The target, a DUF6957 domain-containing protein from Gammaproteobacteria, presented a chemically mixed site. Helices bearing both aliphatic and charged side chains lay next to strands and loops rich in arginines and aromatic rings. A binder had to cover nonpolar surface while finding partners for any polar groups it buried.

Target sequence: MNAIESATDLLYSDGEPIQGADLTLEDAKKLATSHPGYKPFRIVRDWIWADLDVGEKIAADLKHQGLQPVMVYAHEVVFDSTHRFAPGNWVRTTPLLGFTSPGIFETTNTVYILLGTGRRKTTSLNAIMSIC

Starting sequence of the 81-residue minibinder: DDDDDEDEEEAVDFIIDAARRLAKAARNRDEYREQFRRFKIRIAEEFKEYGDEEAYTEAMIILDLYFSAYDDDAEYGARAQ

This is the structural model for those sequences.
Amino acid sequence: MNAIESATDLLYSDGEPIQGADLTLEDAKKLATSHPGYKPFRIVRDWIWADLDVGEKIAADLKHQGLQPVMVYAHEVVFDSTHRFAPGNWVRTTPLLGFTSPGIFETTNTVYILLGTGRRKTTSLNAIMSIC
Amino acid sequence: DDDDDEDEEEAVDFIIDAARRLAKAARNRDEYREQFRRFKIRIAEEFKEYGDEEAYTEAMIILDLYFSAYDDDAEYGARAQ
């Protein structure tokens, strides 16, 4: 399966439902600004939790850095505190640092509030890293 | 098992090691991005002799993962309307 077919499968096939934050945009902003630390935040809809099938070496190396082999792809950014992303942009996050209720997906430099129910899948690096 | 699998595992170790060294050595984000770009060119040159495009593609994908992890600058874009 080539990269385009794998990325298309990741973006549009079914997955296991996974609950995010059942919040309005305003309440999600309040949640994000109350999160400890001085990190920018993004609020996203229509997202995919991607467990990365990377093998033991890469998984162990990420874990040594405090990261997990998980990324999120979201079809829609609804708010970006840095104002670099336009509304409606898609986003692919960097690896997961920590996930806490309700729907707080934290990376090294950014907090993502995942609105609504997402889809959880296992995917290859080729699939998720090929999204451009 | 062994010689082909060991060569692939050594290549993965080399890529992981290189990514760590680039992240540790860089003094700022612009320097990291420049060194990462130069390293990709060097890796492309090393793979040119063998003509193994699948191994090259896999190495580049691993590098892109570590670049994203250390740079922590999410990829984004507009969807076609």

The starting design met the site with its first and third helices and its C-terminal loop. Each mutant was compared with its parent, the best design up to that point, and residues belong to the binder unless assigned to the target. All structures and outcomes were predicted by computation, and none was tested experimentally.

## Mutant 1: positions 61, 72, 75 and 78

Consider first Ile61 to Ala, Asp72 to Pro, Glu75 to Asp and Ala78 to Pro. Together they were predicted to help binding, and the mutant became the parent. In a shifted pose, position 75 left target Trp90 and Arg92. The shorter Asp instead formed a salt bridge with target Arg42, hydrogen-bonded to target Tyr112 and, through backbone, Arg84, and lay against target Phe85. Pro78 settled on target Asn89 and Trp90, Ala61 kept the isoleucine's partners, and Pro72 gave up hydrogen bonds. The new carboxylate network plausibly contributed, although no substitution was isolated.

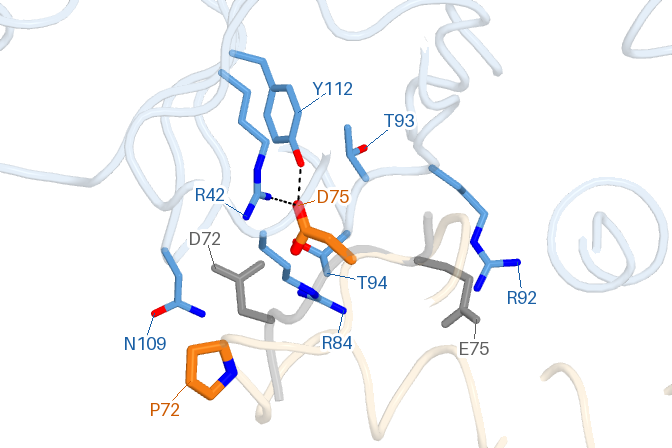
Glu75 to Asp and Asp72 to Pro near target Arg42, Arg84, Asn109 and Tyr112, with old side chains in gray, new ones in orange and target residues in blue. These views use one predicted model apiece and draw its polar contacts as dashes; the description keeps to bonds found in a majority of the models.

## Mutant 2: position 75

Against the parent, Asp75 to Tyr was predicted to give a poorer binder and was not kept. The tyrosine lay along target Arg92 and paired with its backbone, but the links to target Arg42, Arg84 and Tyr112 disappeared. A bulky, neutral ring apparently could not replace a compact anion among these arginines.

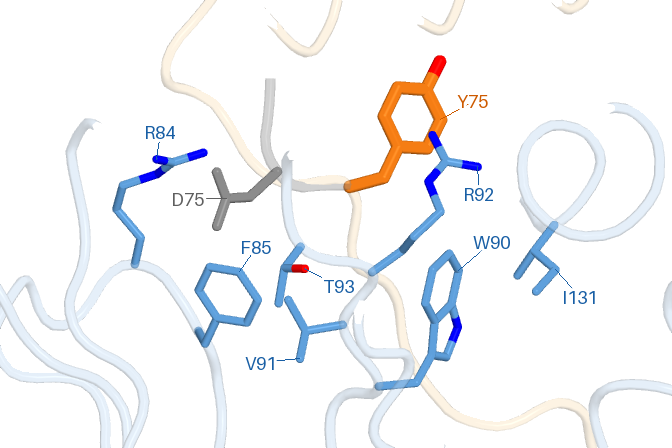
Asp75 to Tyr beside target Arg84, Phe85, Trp90 and Arg92.

## Mutant 3: positions 62, 68, 74 and 81

The set Ile62 to Met, Ser68 to His, Ala74 to Arg and Gln81 to Met fell far short of the parent in the predictions. No reliable pose emerged. In the parent, Ile62 had rested on target Ile58 and Ser68 on target Thr94, while Ala74 grazed target Arg84. Crowding by histidine or repulsion between arginines was conceivable, but neither could be established.

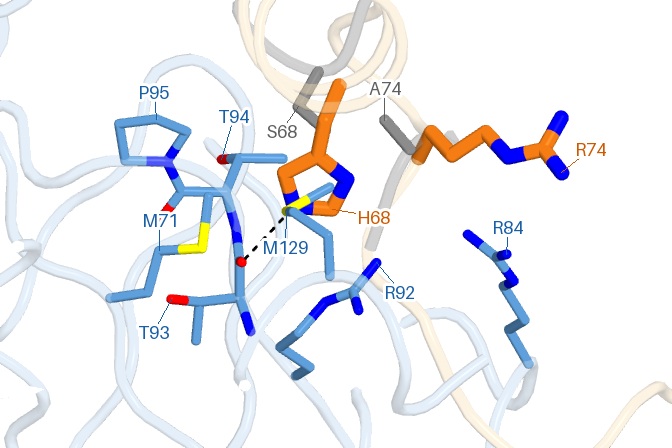
Ser68 to His and Ala74 to Arg, shown with target Arg84, Arg92, Thr94 and Pro95.

## Mutant 4: positions 57 and 65

The computed consequence of Thr57 to Val and Leu65 to Met was weaker binding, so the parent stood. On the third helix, Val57 made closer contact with target Asn126, and Met65 reached beyond target Leu125 to Leu62, Met71 and Pro95. These added contacts did not explain the decline. Ordering a flexible methionine may have carried a cost, or the valine may have been responsible.

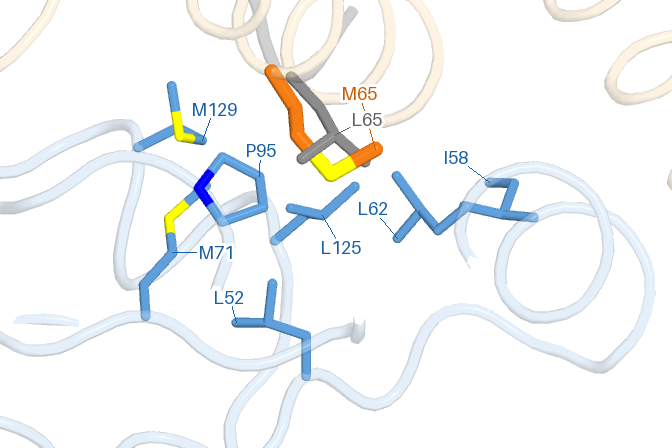
Leu65 to Met among target Leu62, Met71, Pro95 and Leu125.

## Mutant 5: position 68

When the binder took on Ser68 to Ala, its predicted engagement was enhanced, and the substitution was carried forward. Both side chains lay against target Thr94, and Asp75 gained a salt bridge with target Arg84. Alanine probably suited this third-helix position because it favors helices and leaves no hydroxyl to desolvate.

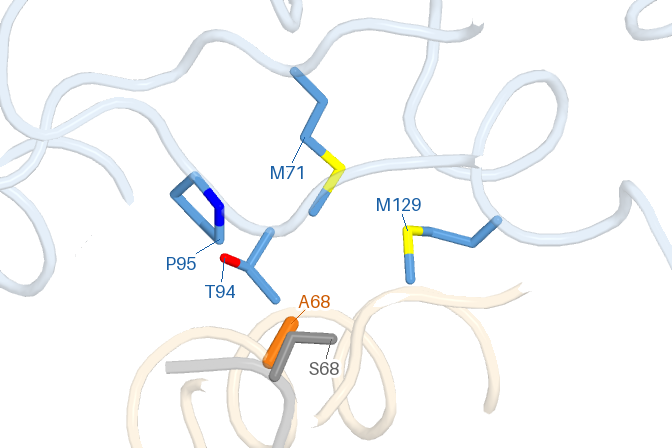
Ser68 to Ala near target Thr94 and Pro95.

## Mutant 6: positions 58, 62 and 74

As for the variant with Glu58 to Asp, Ile62 to Lys and Ala74 to Glu, it was expected to bind far worse and was discarded. It could not be placed on the target with confidence. Glu58 had made a backbone hydrogen bond to target Asn126, and Ala74 had only brushed target Thr94. Putting a charge where Ile62 had met target Ile58 was a plausible, unisolated cause.

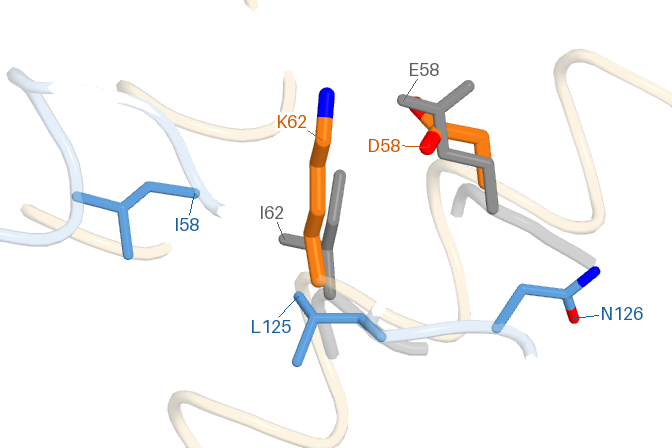
Ile62 to Lys and Glu58 to Asp, shown with target Ile58, Leu125 and Asn126.

## Mutant 7: positions 13 and 66

Next came Asp13 to Tyr and Tyr66 to Val. The pair was predicted to hurt binding severely and was dropped. On the first helix, Tyr13 replaced a salt bridge to target Lys57 with a hydrogen bond and packing. On the third, Tyr66 had covered target Ile58 and hydrogen-bonded to target Asp61, whereas the shorter valine made no lasting contact. Either loss could have mattered.

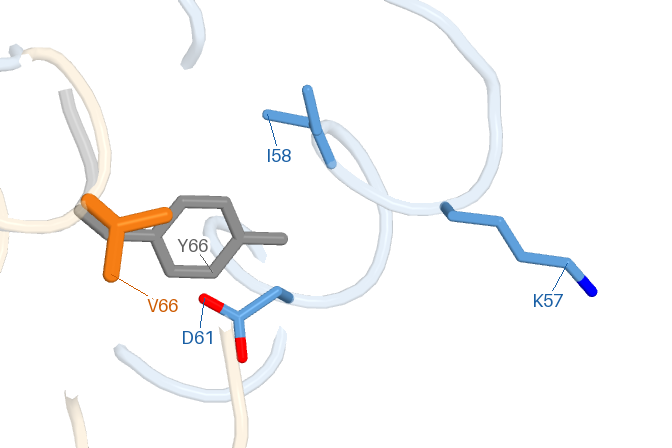
Tyr66 to Val opposite target Lys57, Ile58 and Asp61.

## Mutant 8: positions 71 and 75

Relative to the parent, Asp71 to His with Asp75 to Glu left a poorer binder in the model and was not retained. Position 71 had little contact in either form. Glu75 kept the salt bridge to target Arg42, lost the one to Arg84, and exchanged target Tyr112 for Thr110. Backbone hydrogen bonds from Pro78 and Ala80 also vanished, suggesting that an extra methylene disturbed the loop despite the conserved charge.

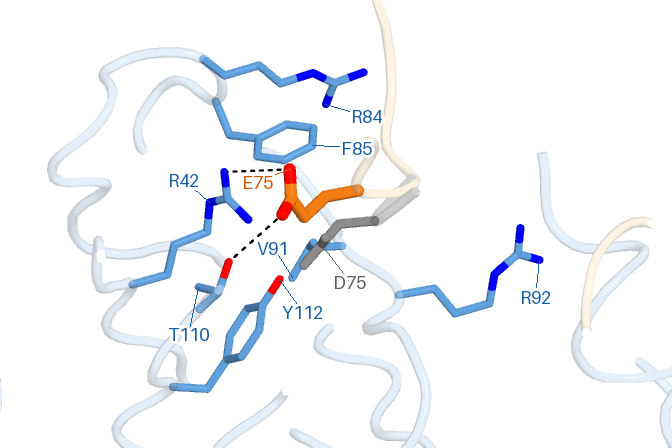
Asp75 to Glu among target Arg42, Arg84, Thr110 and Tyr112.

## Mutant 9: positions 69, 73 and 76

The set Ala69 to Val, Asp73 to Glu and Tyr76 to Glu outperformed the parent computationally and replaced it. Val69, late in the third helix, reached target Leu67. Glu73 kept the backbone hydrogen bond to target Arg84 but lost a bond to target Asn109. Glu76 gave up target Cys132 yet still lay against Trp90 and Arg92, pairing with the latter's backbone. A ring was thus dispensable here, and an acid may have suited the basic surroundings.

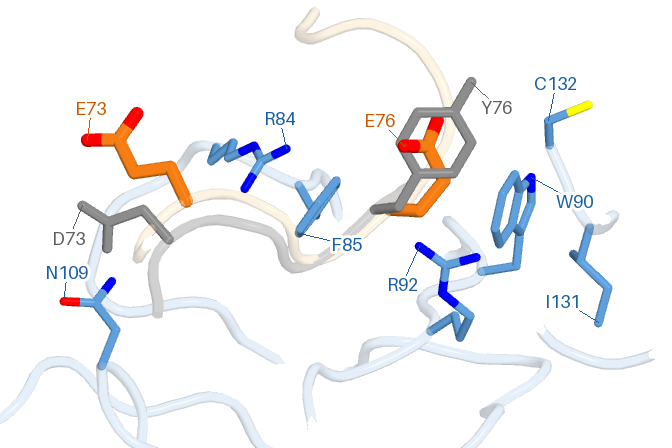
Tyr76 to Glu and Asp73 to Glu near target Arg84, Trp90, Arg92 and Asn109.

## Mutant 10: positions 65 and 74

The predicted consequence of Leu65 to Phe and Ala74 to Gly was stronger binding, and both were adopted. Where leucine had touched target Leu125, phenylalanine also met target Leu52, Leu62, Met71, Pro95 and Met129. Methionine had reached much of this pocket in a poorer mutant, so the ring's bulk and rigidity may have mattered more than reach. Gly74 remained marginal to the interface but could have eased the loop's conformation.

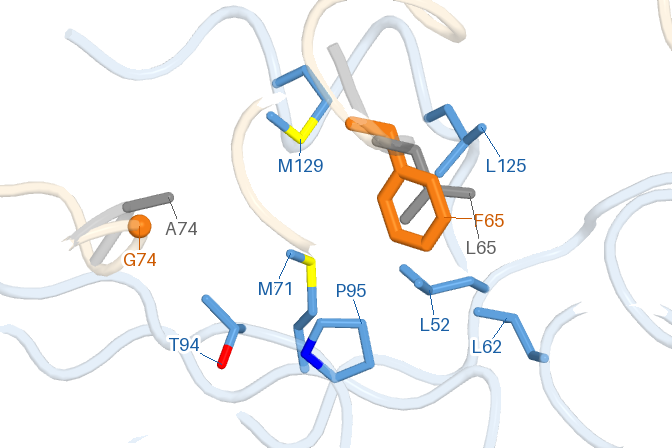
Leu65 to Phe and Ala74 to Gly, with target Leu52, Leu62, Met71, Pro95, Leu125 and Met129.

## Mutant 11: positions 18 and 58

Once the binder took on Ala18 to Arg and Glu58 to Asp, its modelled engagement improved, giving a new parent. Arg18, on the first helix, made no persistent target contact. Asp58 hydrogen-bonded to target Asn126, with which the glutamate no longer had steady contact. That bond was the visible gain, although an indirect effect of Arg18 remained possible. The result also suggested that Asp58 alone had not undone mutant 6.

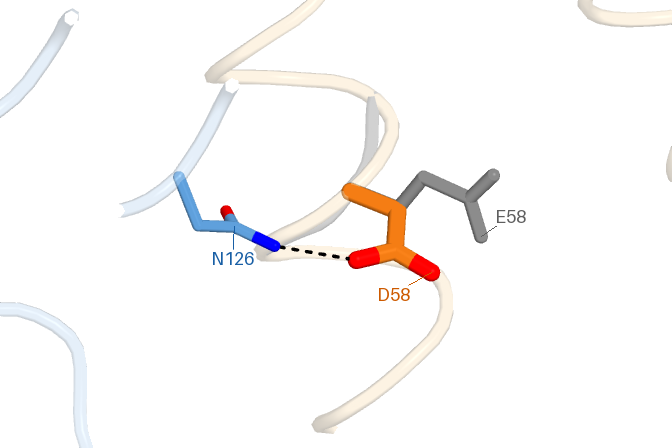
Glu58 to Asp beside target Asn126.

## Mutant 12: positions 71 and 75

The variant with Asp71 to Ala and Asp75 to Leu was expected to bind far worse, and the parent was kept. Ala71 gained a backbone hydrogen bond to target Asn109, but Leu75 held none of the aspartate's partners. Glu73 and Glu76 lost their backbone bonds to target Arg84 and Arg92, respectively, as though the carboxylate had anchored the surrounding loop.

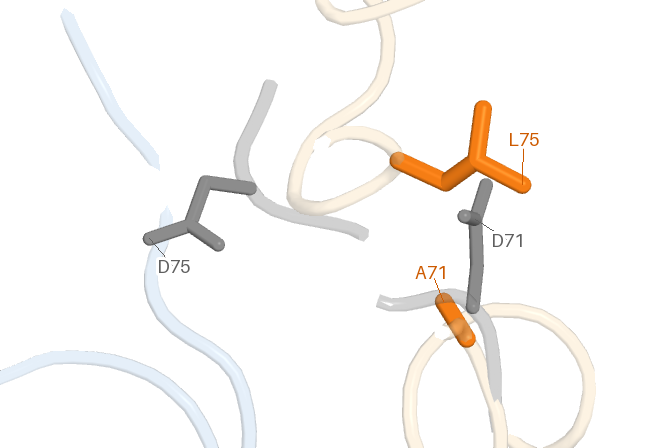
Asp75 to Leu and Asp71 to Ala, with the old binder laid onto the new pose and no target residue near enough to be drawn.

## Mutant 13: positions 73, 74 and 76

Consider now Glu73 to Asp, Gly74 to Ala and Glu76 to Asp. These loop substitutions were predicted to hurt binding greatly and were rejected. Positions 73 and 74 changed little in their contacts. Asp76 gained a salt bridge with target Arg92 but left target Trp90, and Val69 lost target Pro95. Lost nonpolar contact or a stiffer loop may have outweighed the ion pair, though the size of the decline was not explained.

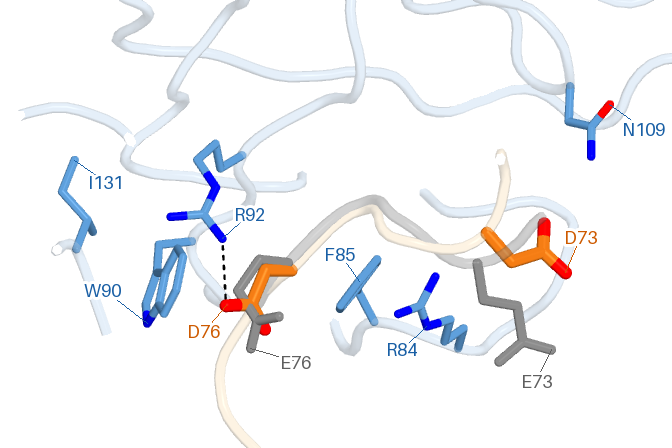
Glu76 to Asp and Glu73 to Asp near target Arg84, Trp90 and Arg92.

## Mutant 14: positions 16, 58 and 65

Against the parent, Ile16 to Val, Asp58 to Tyr and Phe65 to Gln were predicted to leave a far poorer binder. The pose was too uncertain to interpret. The substitutions trimmed a side chain that had lain on target Lys57, Ile58 and Asp61, replaced the partner of target Asn126, and exchanged the pocket-filling ring for an amide. The last seemed chemically the most costly but was not tested alone.

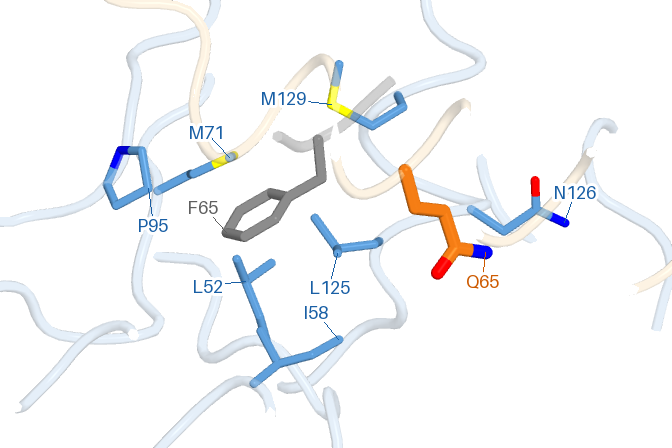
Phe65 to Gln, shown with target Leu52, Met71, Pro95, Leu125 and Met129.

## Mutant 15: positions 9 and 66

The set Glu9 to Asp and Tyr66 to Asn underperformed the parent in the calculations and was set aside. Asp9 still touched target Lys57, but Asn66 scarcely reached target Ile58 and lost the hydrogen bond to target Asp61. Ile62 also parted from target Ile58. Like valine, asparagine was probably too short to replace the tyrosine.

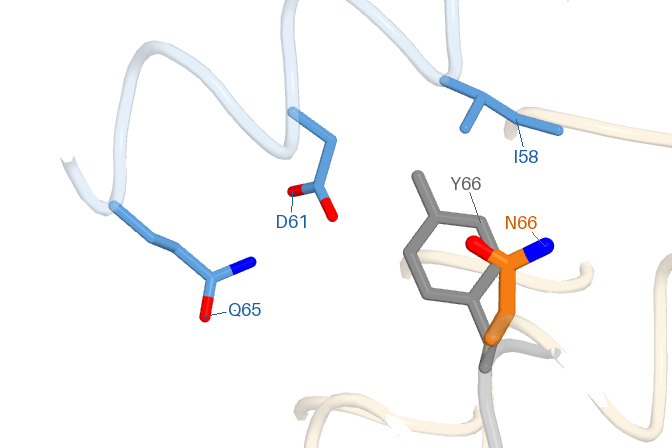
Tyr66 to Asn opposite target Ile58, Asp61 and Gln65.

## Mutant 16: positions 16, 72 and 73

The modelled consequence of Ile16 to Gln, Pro72 to Glu and Glu73 to Gln was weaker binding, leaving the parent in place. Glu72 gained a backbone hydrogen bond to target Asn109, and Gln73 kept the one to target Arg84. Gln16, however, left target Lys57 and Ile58 and only grazed Asp61, which now lay close to the like-charged binder Asp13. The first helix seemed to need its nonpolar contact.

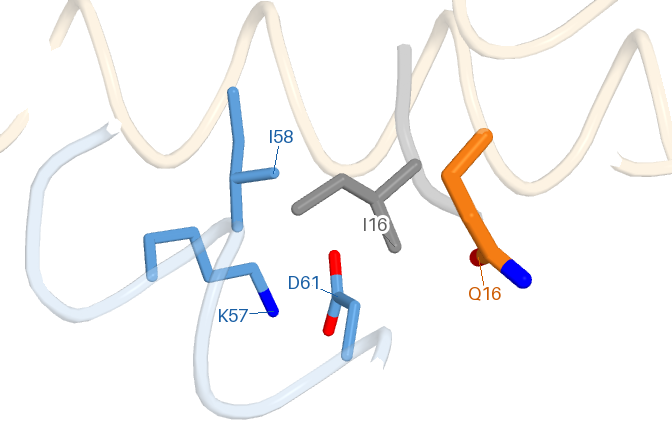
Ile16 to Gln facing target Lys57, Ile58 and Asp61.

## Mutant 17: positions 75 and 76

When the binder took on Asp75 to Tyr and Glu76 to Asp, its predicted engagement was impaired, and neither was kept. Tyr75 merely lay against target Arg84, with no bond to target Arg42 or Tyr112. Asp76 lost target Trp90 and its backbone pairing with target Arg92. Both changes echoed earlier losses at these positions.

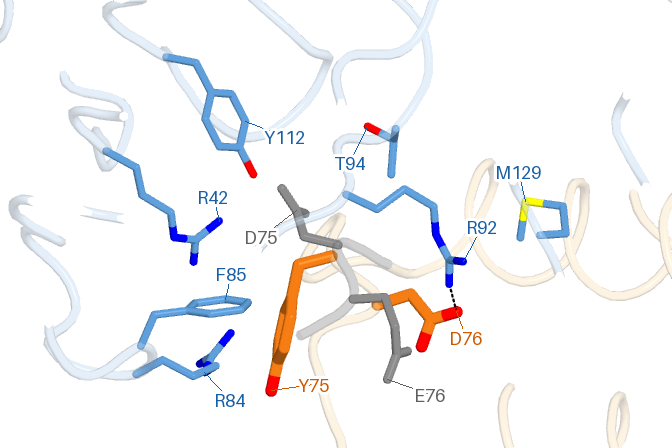
Glu76 to Asp and Asp75 to Tyr near target Arg42, Arg84, Arg92 and Tyr112.

## What the predictions favored

The best design was mutant 11, which also carried the substitutions of mutants 1, 5, 9 and 10. It was predicted to bind far better than the starting design, with a confidently modelled interface.

Final sequence: DDDDDEDEEEAVDFIIDRARRLAKAARNRDEYREQFRRFKIRIAEEFKEYGDEEAYTDAMAILDFYFAVYDPEGDEGPRAQ

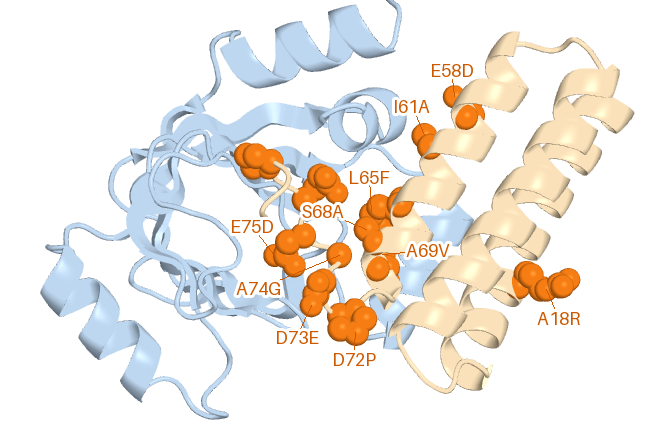
The whole final complex, with the target in pale blue, the binder in pale orange and side chains that differ from the start as orange spheres.

On the helical side, the predictions favored a large nonpolar ring at position 65, filling the pocket around target Met71, Pro95 and Leu125. Ile16, Ile62 and Tyr66 covered target Ile58, with the tyrosine also bonding to target Asp61. Acids at positions 13 and 58 complemented target Lys57 and Asn126, and alanine was preferred to serine at 68.

In the loop, they favored aspartate at 75, facing target Arg42 and Tyr112, and a side chain at 76 long enough to lie on target Trp90 while its backbone paired with Arg92. Only the preferences at 68 and 75 were supported by single substitutions; the rest were inferred from combinations.

The models argued against polar side chains at 16, 62 or 65, short ones at 66 or 76, and longer or uncharged ones at 75. Added contacts were no guarantee of better predicted binding, particularly when one of these anchors was given up in exchange.